User: What is the target, and where does the binder sit on it?

Target: MATAKPHKVLAAGDVAKLLGVSYQYIDKLAQEGKLPFQQTSSGRIFLEEDVMAFKRKRDQKAKRDPRIKLRRRAKQG

Starting binder: QQNYSPEEVEDVADDILNGKLSRAKVREEKRLFDTIVNGFLAMARSDGLPELIAMAEARRAEVDAVVARKLQ

Modelled complex:
Amino acid sequence: MATAKPHKVLAAGDVAKLLGVSYQYIDKLAQEGKLPFQQTSSGRIFLEEDVMAFKRKRDQKAKRDPRIKLRRRAKQG
Amino acid sequence: QQNYSPEEVEDVADDILNGKLSRAKVREEKRLFDTIVNGFLAMARSDGLPELIAMAEARRAEVDAVVARKLQ
């Protein structure tokens, strides 16, 4: 039933860096069930495959959302 | 030094603006939104990104107005 394959796990801070978002937002996504996690004594851990699936969905939405595309065009620091 | 994204600003703003939250949840989401949008603004101002500054300030104004009405 559950996959037995060893998969890379990420802490919330690693997920935040990978997605380019705050860790507070990672907490929100986890609480809302939008990003699957497993609770440990040291915090939430996430499967890399679940994070990458979320990233793919977000990146596709960003291509179509005018509010988000502005950052990509203006991002020059 | 955290990253912040326009996606998270918009997502948290939308949750507050959609009007489905209890008053207690609105207070909770407002605190989260303030943390995120102010962090985002600090980053956008430091990087000199006027379109992102304008987007975030507009969302903050809209959220502040809606929250004031919901929590009167």
């Amino acid at each position: 039933m559950a996959t037995a394959k060893p998969h890379k796990v990420l802490a919330a801070g690693d997920v935040a860096k990978l997605l380019g978002v705050s860790y507070q937002y990672i907490d929100k996504l986890a609480q809302e069930g939008k990003l699957p996690f497993q609770q440990t004594s040291s915090g939430r851990i996430f499967l890399e495959e679940d994070v990458m699936a979320f990233k793919r969905k977000r990146d596709q939405k960003a291509k179509r959302d005018p509010r988000i595309k502005l950052r990509r065009r203006a991002k020059q620091g | 030094q955290q990253n912040y994204s326009p996606e998270e600003v918009e997502d948290v703003a939308d949750d507050i603006l959609n009007g489905k939250l209890s008053r207690a949840k609105v207070r909770e989401e407002k605190r989260l939104f303030d943390t995120i949008v102010n962090g985002f603004l600090a980053m956008a101002r430091s990087d000199g990104l006027p379109e992102l500054i304008a987007m975030a300030e507009a969302r903050r104004a809209e959220v502040d107005a809606v929250v004031a009405r919901k929590l009167q």

Reply: The target is an excisionase family DNA-binding protein from candidate phyla bacteria. The 72-residue minibinder covers a loop and helix from target Gly20 to Glu32, plus a largely basic stretch from Arg58 to Arg73. All structures and binding effects here are computed, not measured.

User: How does a candidate with binder Asp15 to Glu and Leu32 to Ile fare?

Reply: It ranks worse than the starting design, which remains the incumbent, the best so far. Glu15 keeps the salt bridge to target Lys28 and still lies near the like charge of target Glu32. Leu32 rests against target Gln24 and Lys28, whereas Ile32 only grazes Lys28, so lost packing may contribute. Binder Asp47 gains a salt bridge to target Arg73.

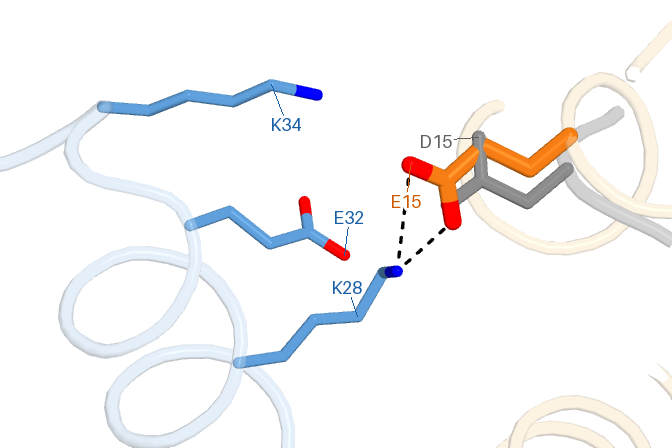
Binder Asp15 to Glu, old side chain gray and new orange, with target Lys28, Glu32 and Lys34 in blue. In every panel, a dashed line is a polar contact in that particular model; only those that persist from model to model count as bonds in the text.

User: What about Glu8 to Ile with Glu10 to Tyr?

Reply: The calculation strongly disfavors the pair. Glu8 hydrogen-bonds to the backbone and side chain of target Ser22, and Glu10 pairs with target Arg67. Isoleucine cannot make those hydrogen bonds and tyrosine lacks the charge, but the candidate has no reliable pose, and neither mutation can be singled out.

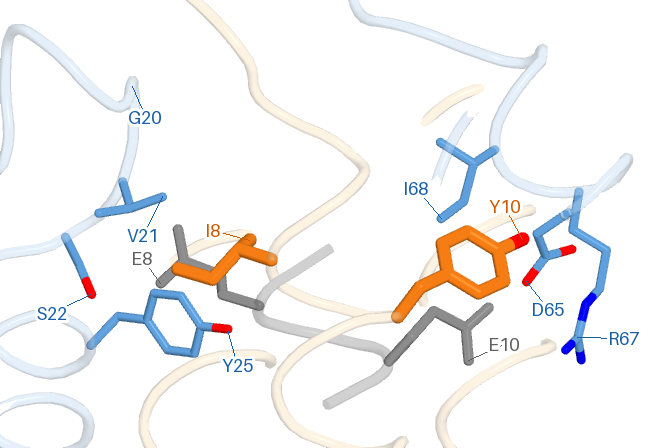
Glu8 to Ile and Glu10 to Tyr, with target Ser22, Tyr25 and Arg67.

User: And Glu7 to Lys with Leu52 to Met?

Reply: This ranks far worse, and its placement is uncertain. In the incumbent, Glu7 lies against target Arg58 and Ile68 and bridges to Arg72, while Leu52 meets target Arg71. A lysine among those arginines is plausibly repelled, though the methionine may also matter.

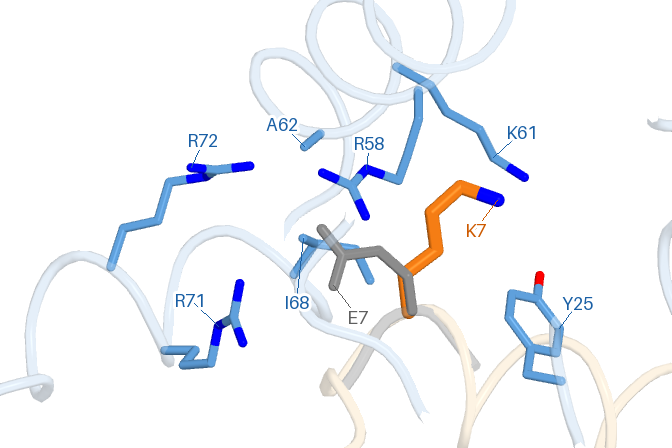
Glu7 to Lys, overlaid on the earlier pose, with target Arg58, Ile68 and Arg72.

User: What does Arg59 to Asn do?

Reply: It is disfavored. Arg59 sits near the like charge of target Arg67, and Asn59 makes no lasting target contact. Removing a repulsion might seem helpful, but binder Glu7 also loses its salt bridge to target Arg72, which may outweigh any relief.

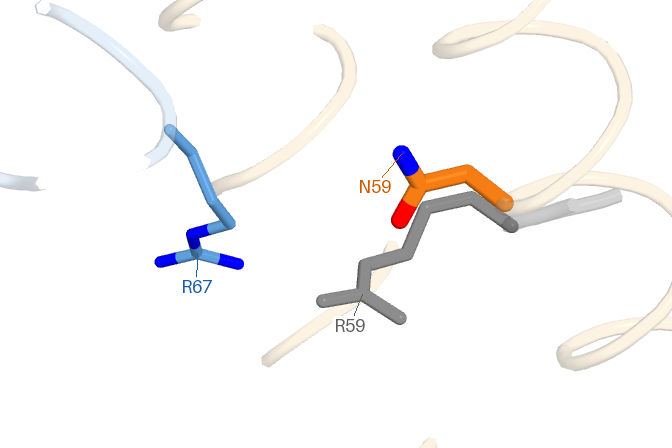
Arg59 to Asn, with target Arg67.

User: Pro6 to Phe?

Reply: That candidate ranks far worse. Pro6, early in the first helix, rests against target Arg71; with phenylalanine, no dependable complex emerges. The large ring may not fit, or proline's rigidity may help set the start of the helix.

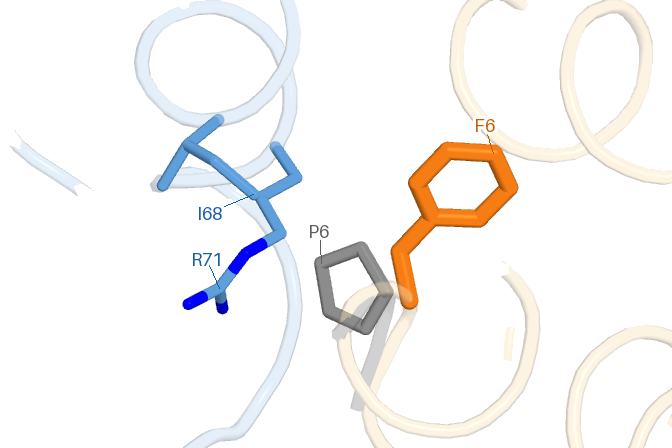
Pro6 to Phe, with target Ile68 and Arg71.

User: How about Asp14 to Thr and Asp15 to Arg?

Reply: Together they are heavily disfavored, leaving the pose unresolved. The aspartates form salt bridges with target Arg67 and Lys28, respectively. Removing one charge and reversing the other probably spoils the match to these basic residues.

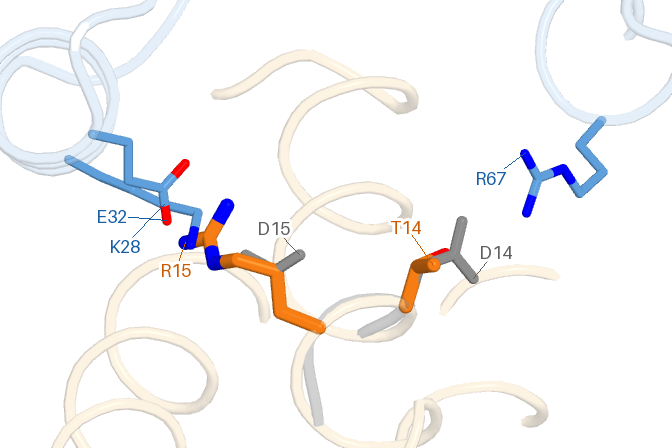
Asp14 to Thr and Asp15 to Arg, overlaid on the earlier pose, with target Lys28, Glu32 and Arg67.

User: What happens with Glu10 to Ile?

Reply: It ranks better and becomes the incumbent. Glu10 forms a salt bridge with target Arg67; Ile10 gives that up but packs against both Arg67 and target Ile68. Arginine has a hydrocarbon stem as well as a charged tip, and nonpolar contact seems worth more here, perhaps because binder Asp14 already pairs with the charge.

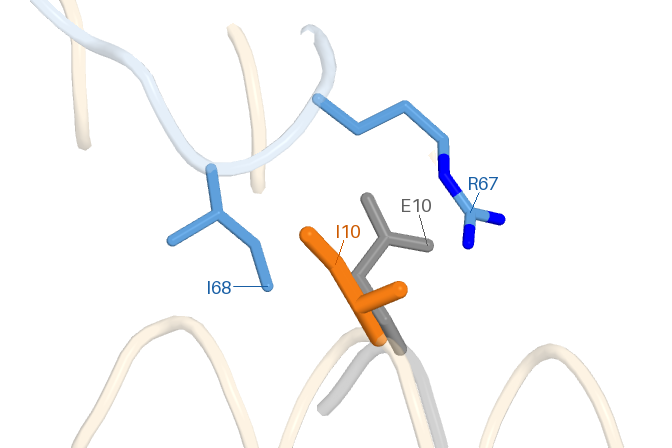
Glu10 to Ile, with target Arg67 and Ile68.

User: And Tyr4 to Met with Leu52 to Glu?

Reply: The pair ranks worse than the new incumbent. Tyr4 leans on target Ser22, while Met4 only brushes target Gly20. Leu52, now against target Leu70, gives way to a glutamate that scarcely reaches Leu70 and Arg71. The binder shifts: its Ser5 gains a backbone hydrogen bond to target Gly20, but its Gln2 loses contact with target Ser22, Tyr23 and Gln24, possibly the greater cost.

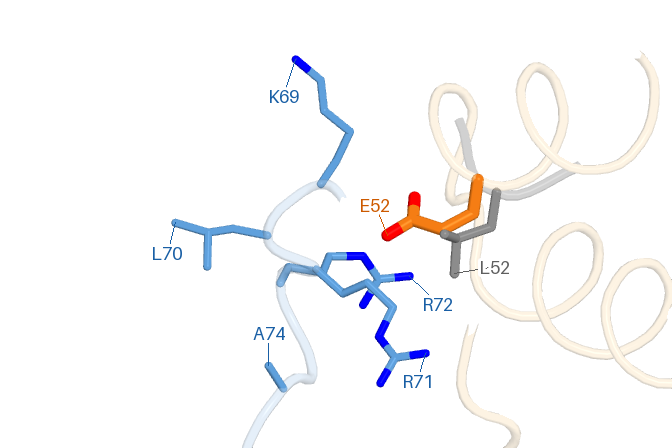
Leu52 to Glu, with target Lys69, Leu70 and Arg71.

User: What of Glu51 to Tyr and Arg59 to Lys?

Reply: The calculation disfavors them by a wide margin. Glu51 skims target Leu70 and Arg71, whereas Tyr51 settles against Leu70. Lys59, like the arginine, holds a positive charge near target Arg67. These contacts do not explain so large a drop.

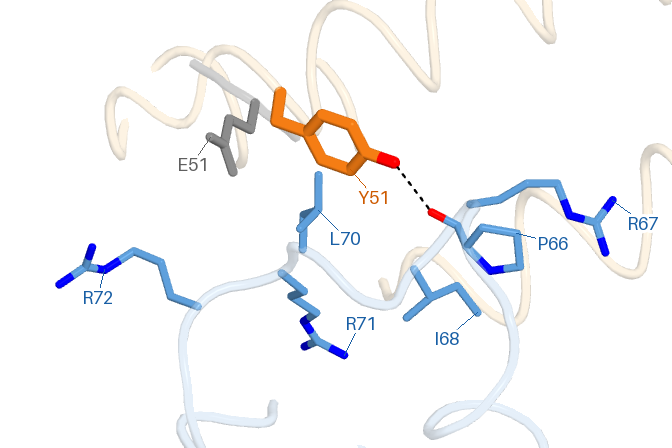
Glu51 to Tyr, with target Arg67, Leu70 and Arg71.

User: Thr35 to His with Ile36 to Ser?

Reply: This candidate ranks far worse and cannot be placed with confidence. Thr35 and Ile36, on the second helix, lie against target Gln24 and Tyr25, respectively. Histidine adds bulk and serine removes nonpolar surface, and either could disturb that fit.

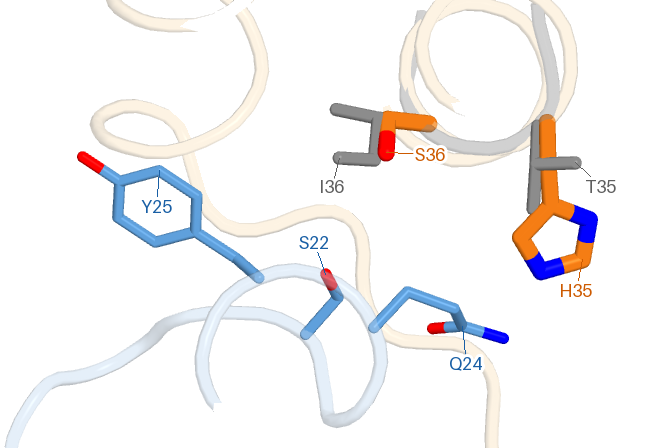
Thr35 to His and Ile36 to Ser, overlaid on the earlier pose, with target Ser22, Gln24 and Tyr25.

User: How do Asp47 to Glu and Ile53 to Val fare?

Reply: They are favored, and both join Ile10 in the incumbent. One lengthens an acidic side chain and the other shortens a nonpolar one. Neither position touches the target consistently before or after, so the contacts leave the gain unexplained.

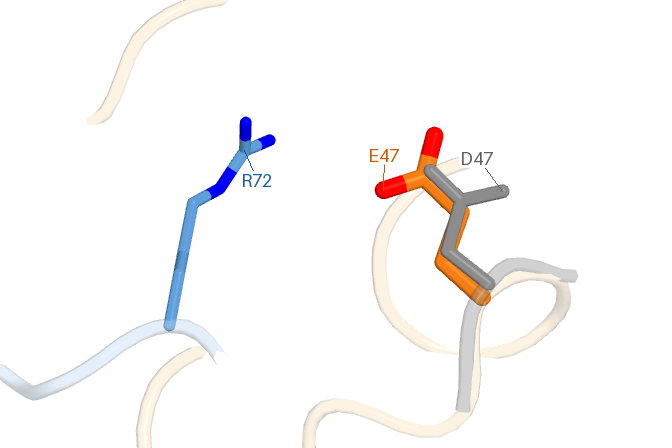
Asp47 to Glu, with target Arg72.

User: What about Asp15 to Trp with Arg59 to Asn?

Reply: That ranks worse. Trp15 lies against target Lys28 but cannot keep aspartate's salt bridge, and binder Val12 loses its contact with that lysine. Asn59 again removes the charge near target Arg67 without making a stable contact. Since it is disfavored alone in an earlier candidate, tryptophan's share is unclear.

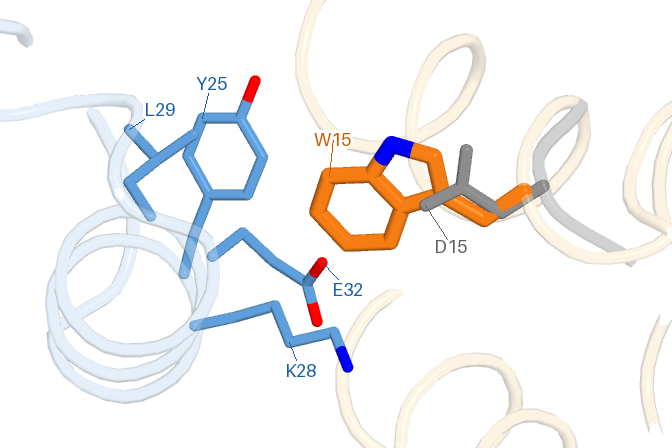
Asp15 to Trp, with target Tyr25, Lys28 and Glu32.

User: And Met55 to Leu?

Reply: The calculation disfavors it. Both the flexible methionine and the branched leucine make only glancing contact with target Arg67, so the interface offers no clear reason.

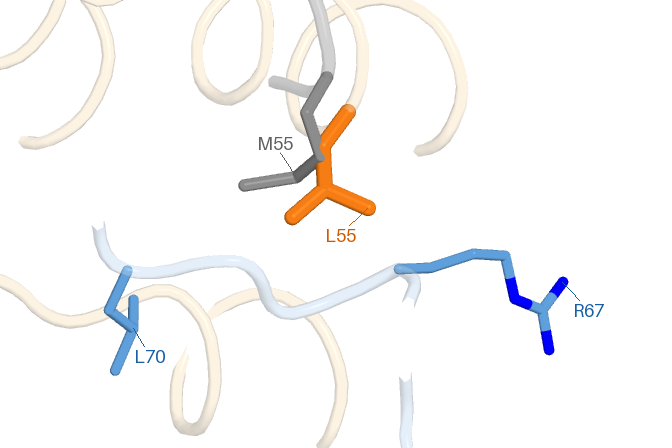
Met55 to Leu, with target Arg67 and Leu70.

User: Ile10 to Met together with Asp14 to Ile?

Reply: These rank far worse, with no trustworthy pose. Ile10 covers target Arg67 and Ile68, and Asp14 supplies the remaining salt bridge to Arg67. Leaving that arginine without an acidic partner is a plausible cost, though the methionine's effect cannot be separated.

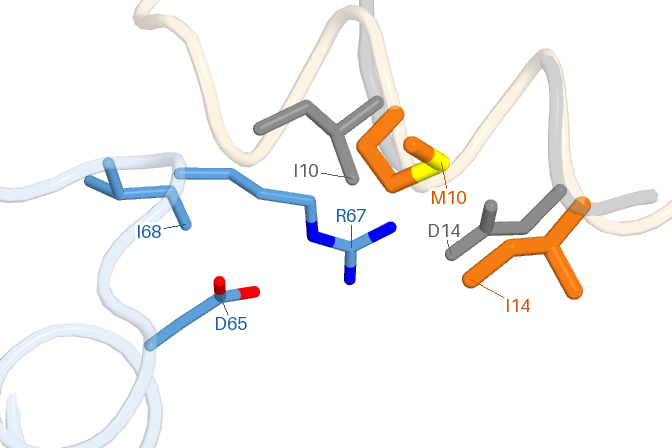
Ile10 to Met and Asp14 to Ile, overlaid on the earlier pose, with target Asp65, Arg67 and Ile68.

User: What does Ile36 to Met do?

Reply: It is strongly disfavored. In the incumbent, Ile36 only lightly touches target Ser22 and Tyr25, yet with methionine the binder's placement becomes uncertain. Isoleucine's branched, nonpolar shape may support the binder's own packing beneath the interface.

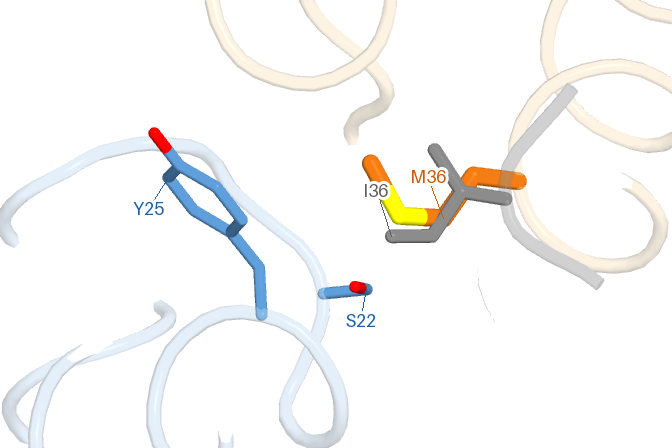
Ile36 to Met, with target Ser22 and Tyr25.

User: How about Leu32 to Phe?

Reply: Phenylalanine ranks far worse. It meets target Gln24 and Lys28 just as leucine does, so the contacts alone do not account for the result. With the Ile32 candidate also disfavored, this spot may suit leucine's particular shape.

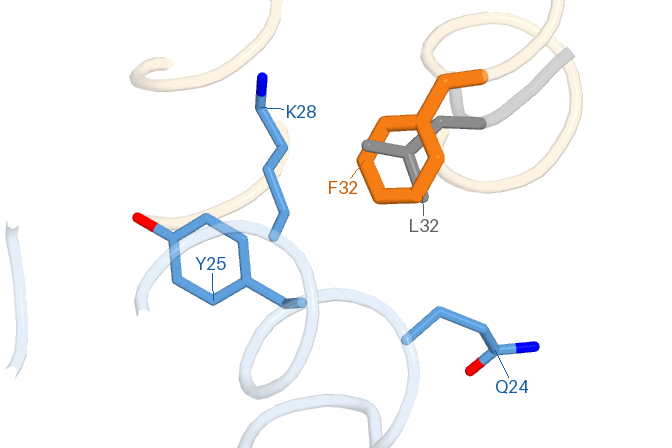
Leu32 to Phe, with target Gln24, Tyr25 and Lys28.

User: And Leu52 to Asp?

Reply: The calculation favors it, and it is carried forward. Leu52 rests on target Leu70, whereas Asp52 just grazes target Lys69, and binder Glu51 gains packing against that lysine. A short acid may suit this basic stretch. The Glu52 candidate ranks worse despite the same charge, but it has a longer side chain and also carries Tyr4 to Met.

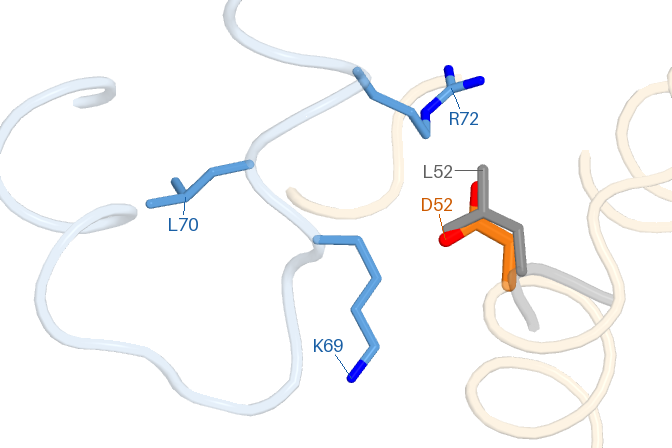
Leu52 to Asp, with target Lys69, Leu70 and Arg72.

User: Which design ranks best overall?

Reply: The one combining Glu10 to Ile, Asp47 to Glu, Leu52 to Asp and Ile53 to Val. It ranks far better than the start, and its interface is predicted with confidence.

Final binder: QQNYSPEEVIDVADDILNGKLSRAKVREEKRLFDTIVNGFLAMARSEGLPEDVAMAEARRAEVDAVVARKLQ

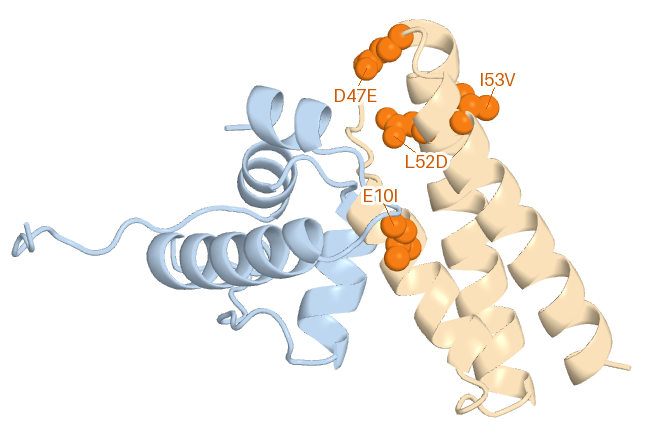
The final complex, target pale blue and binder pale orange, with side chains that differ from the start as orange spheres.

User: What does this target want from a binder?

Reply: The predictions favor acidic partners for its basic residues. In the final model, binder Glu7 pairs with target Arg73, Asp14 with target Arg67, Asp15 and Glu29 with target Lys28, and Glu51 with target Arg71. Aspartate is preferred to leucine at binder position 52, but position 10 does better with isoleucine against target Arg67 and Ile68.

Around target Ser22 to Tyr25, the favored design keeps hydrogen bonds from binder Gln2, Asn3, Glu8 and Asp11, with packing from Tyr4, Val12, Leu32 and Thr35. Binder Glu47 and Val53 are favored as a pair, for no evident reason.

The predictions argue against phenylalanine at binder positions 6 and 32, methionine at 36, leucine at 55 and asparagine at 59. They also disfavor candidates that lose the acids at 7, 8, 14 or 15, although each of those losses comes with a second mutation.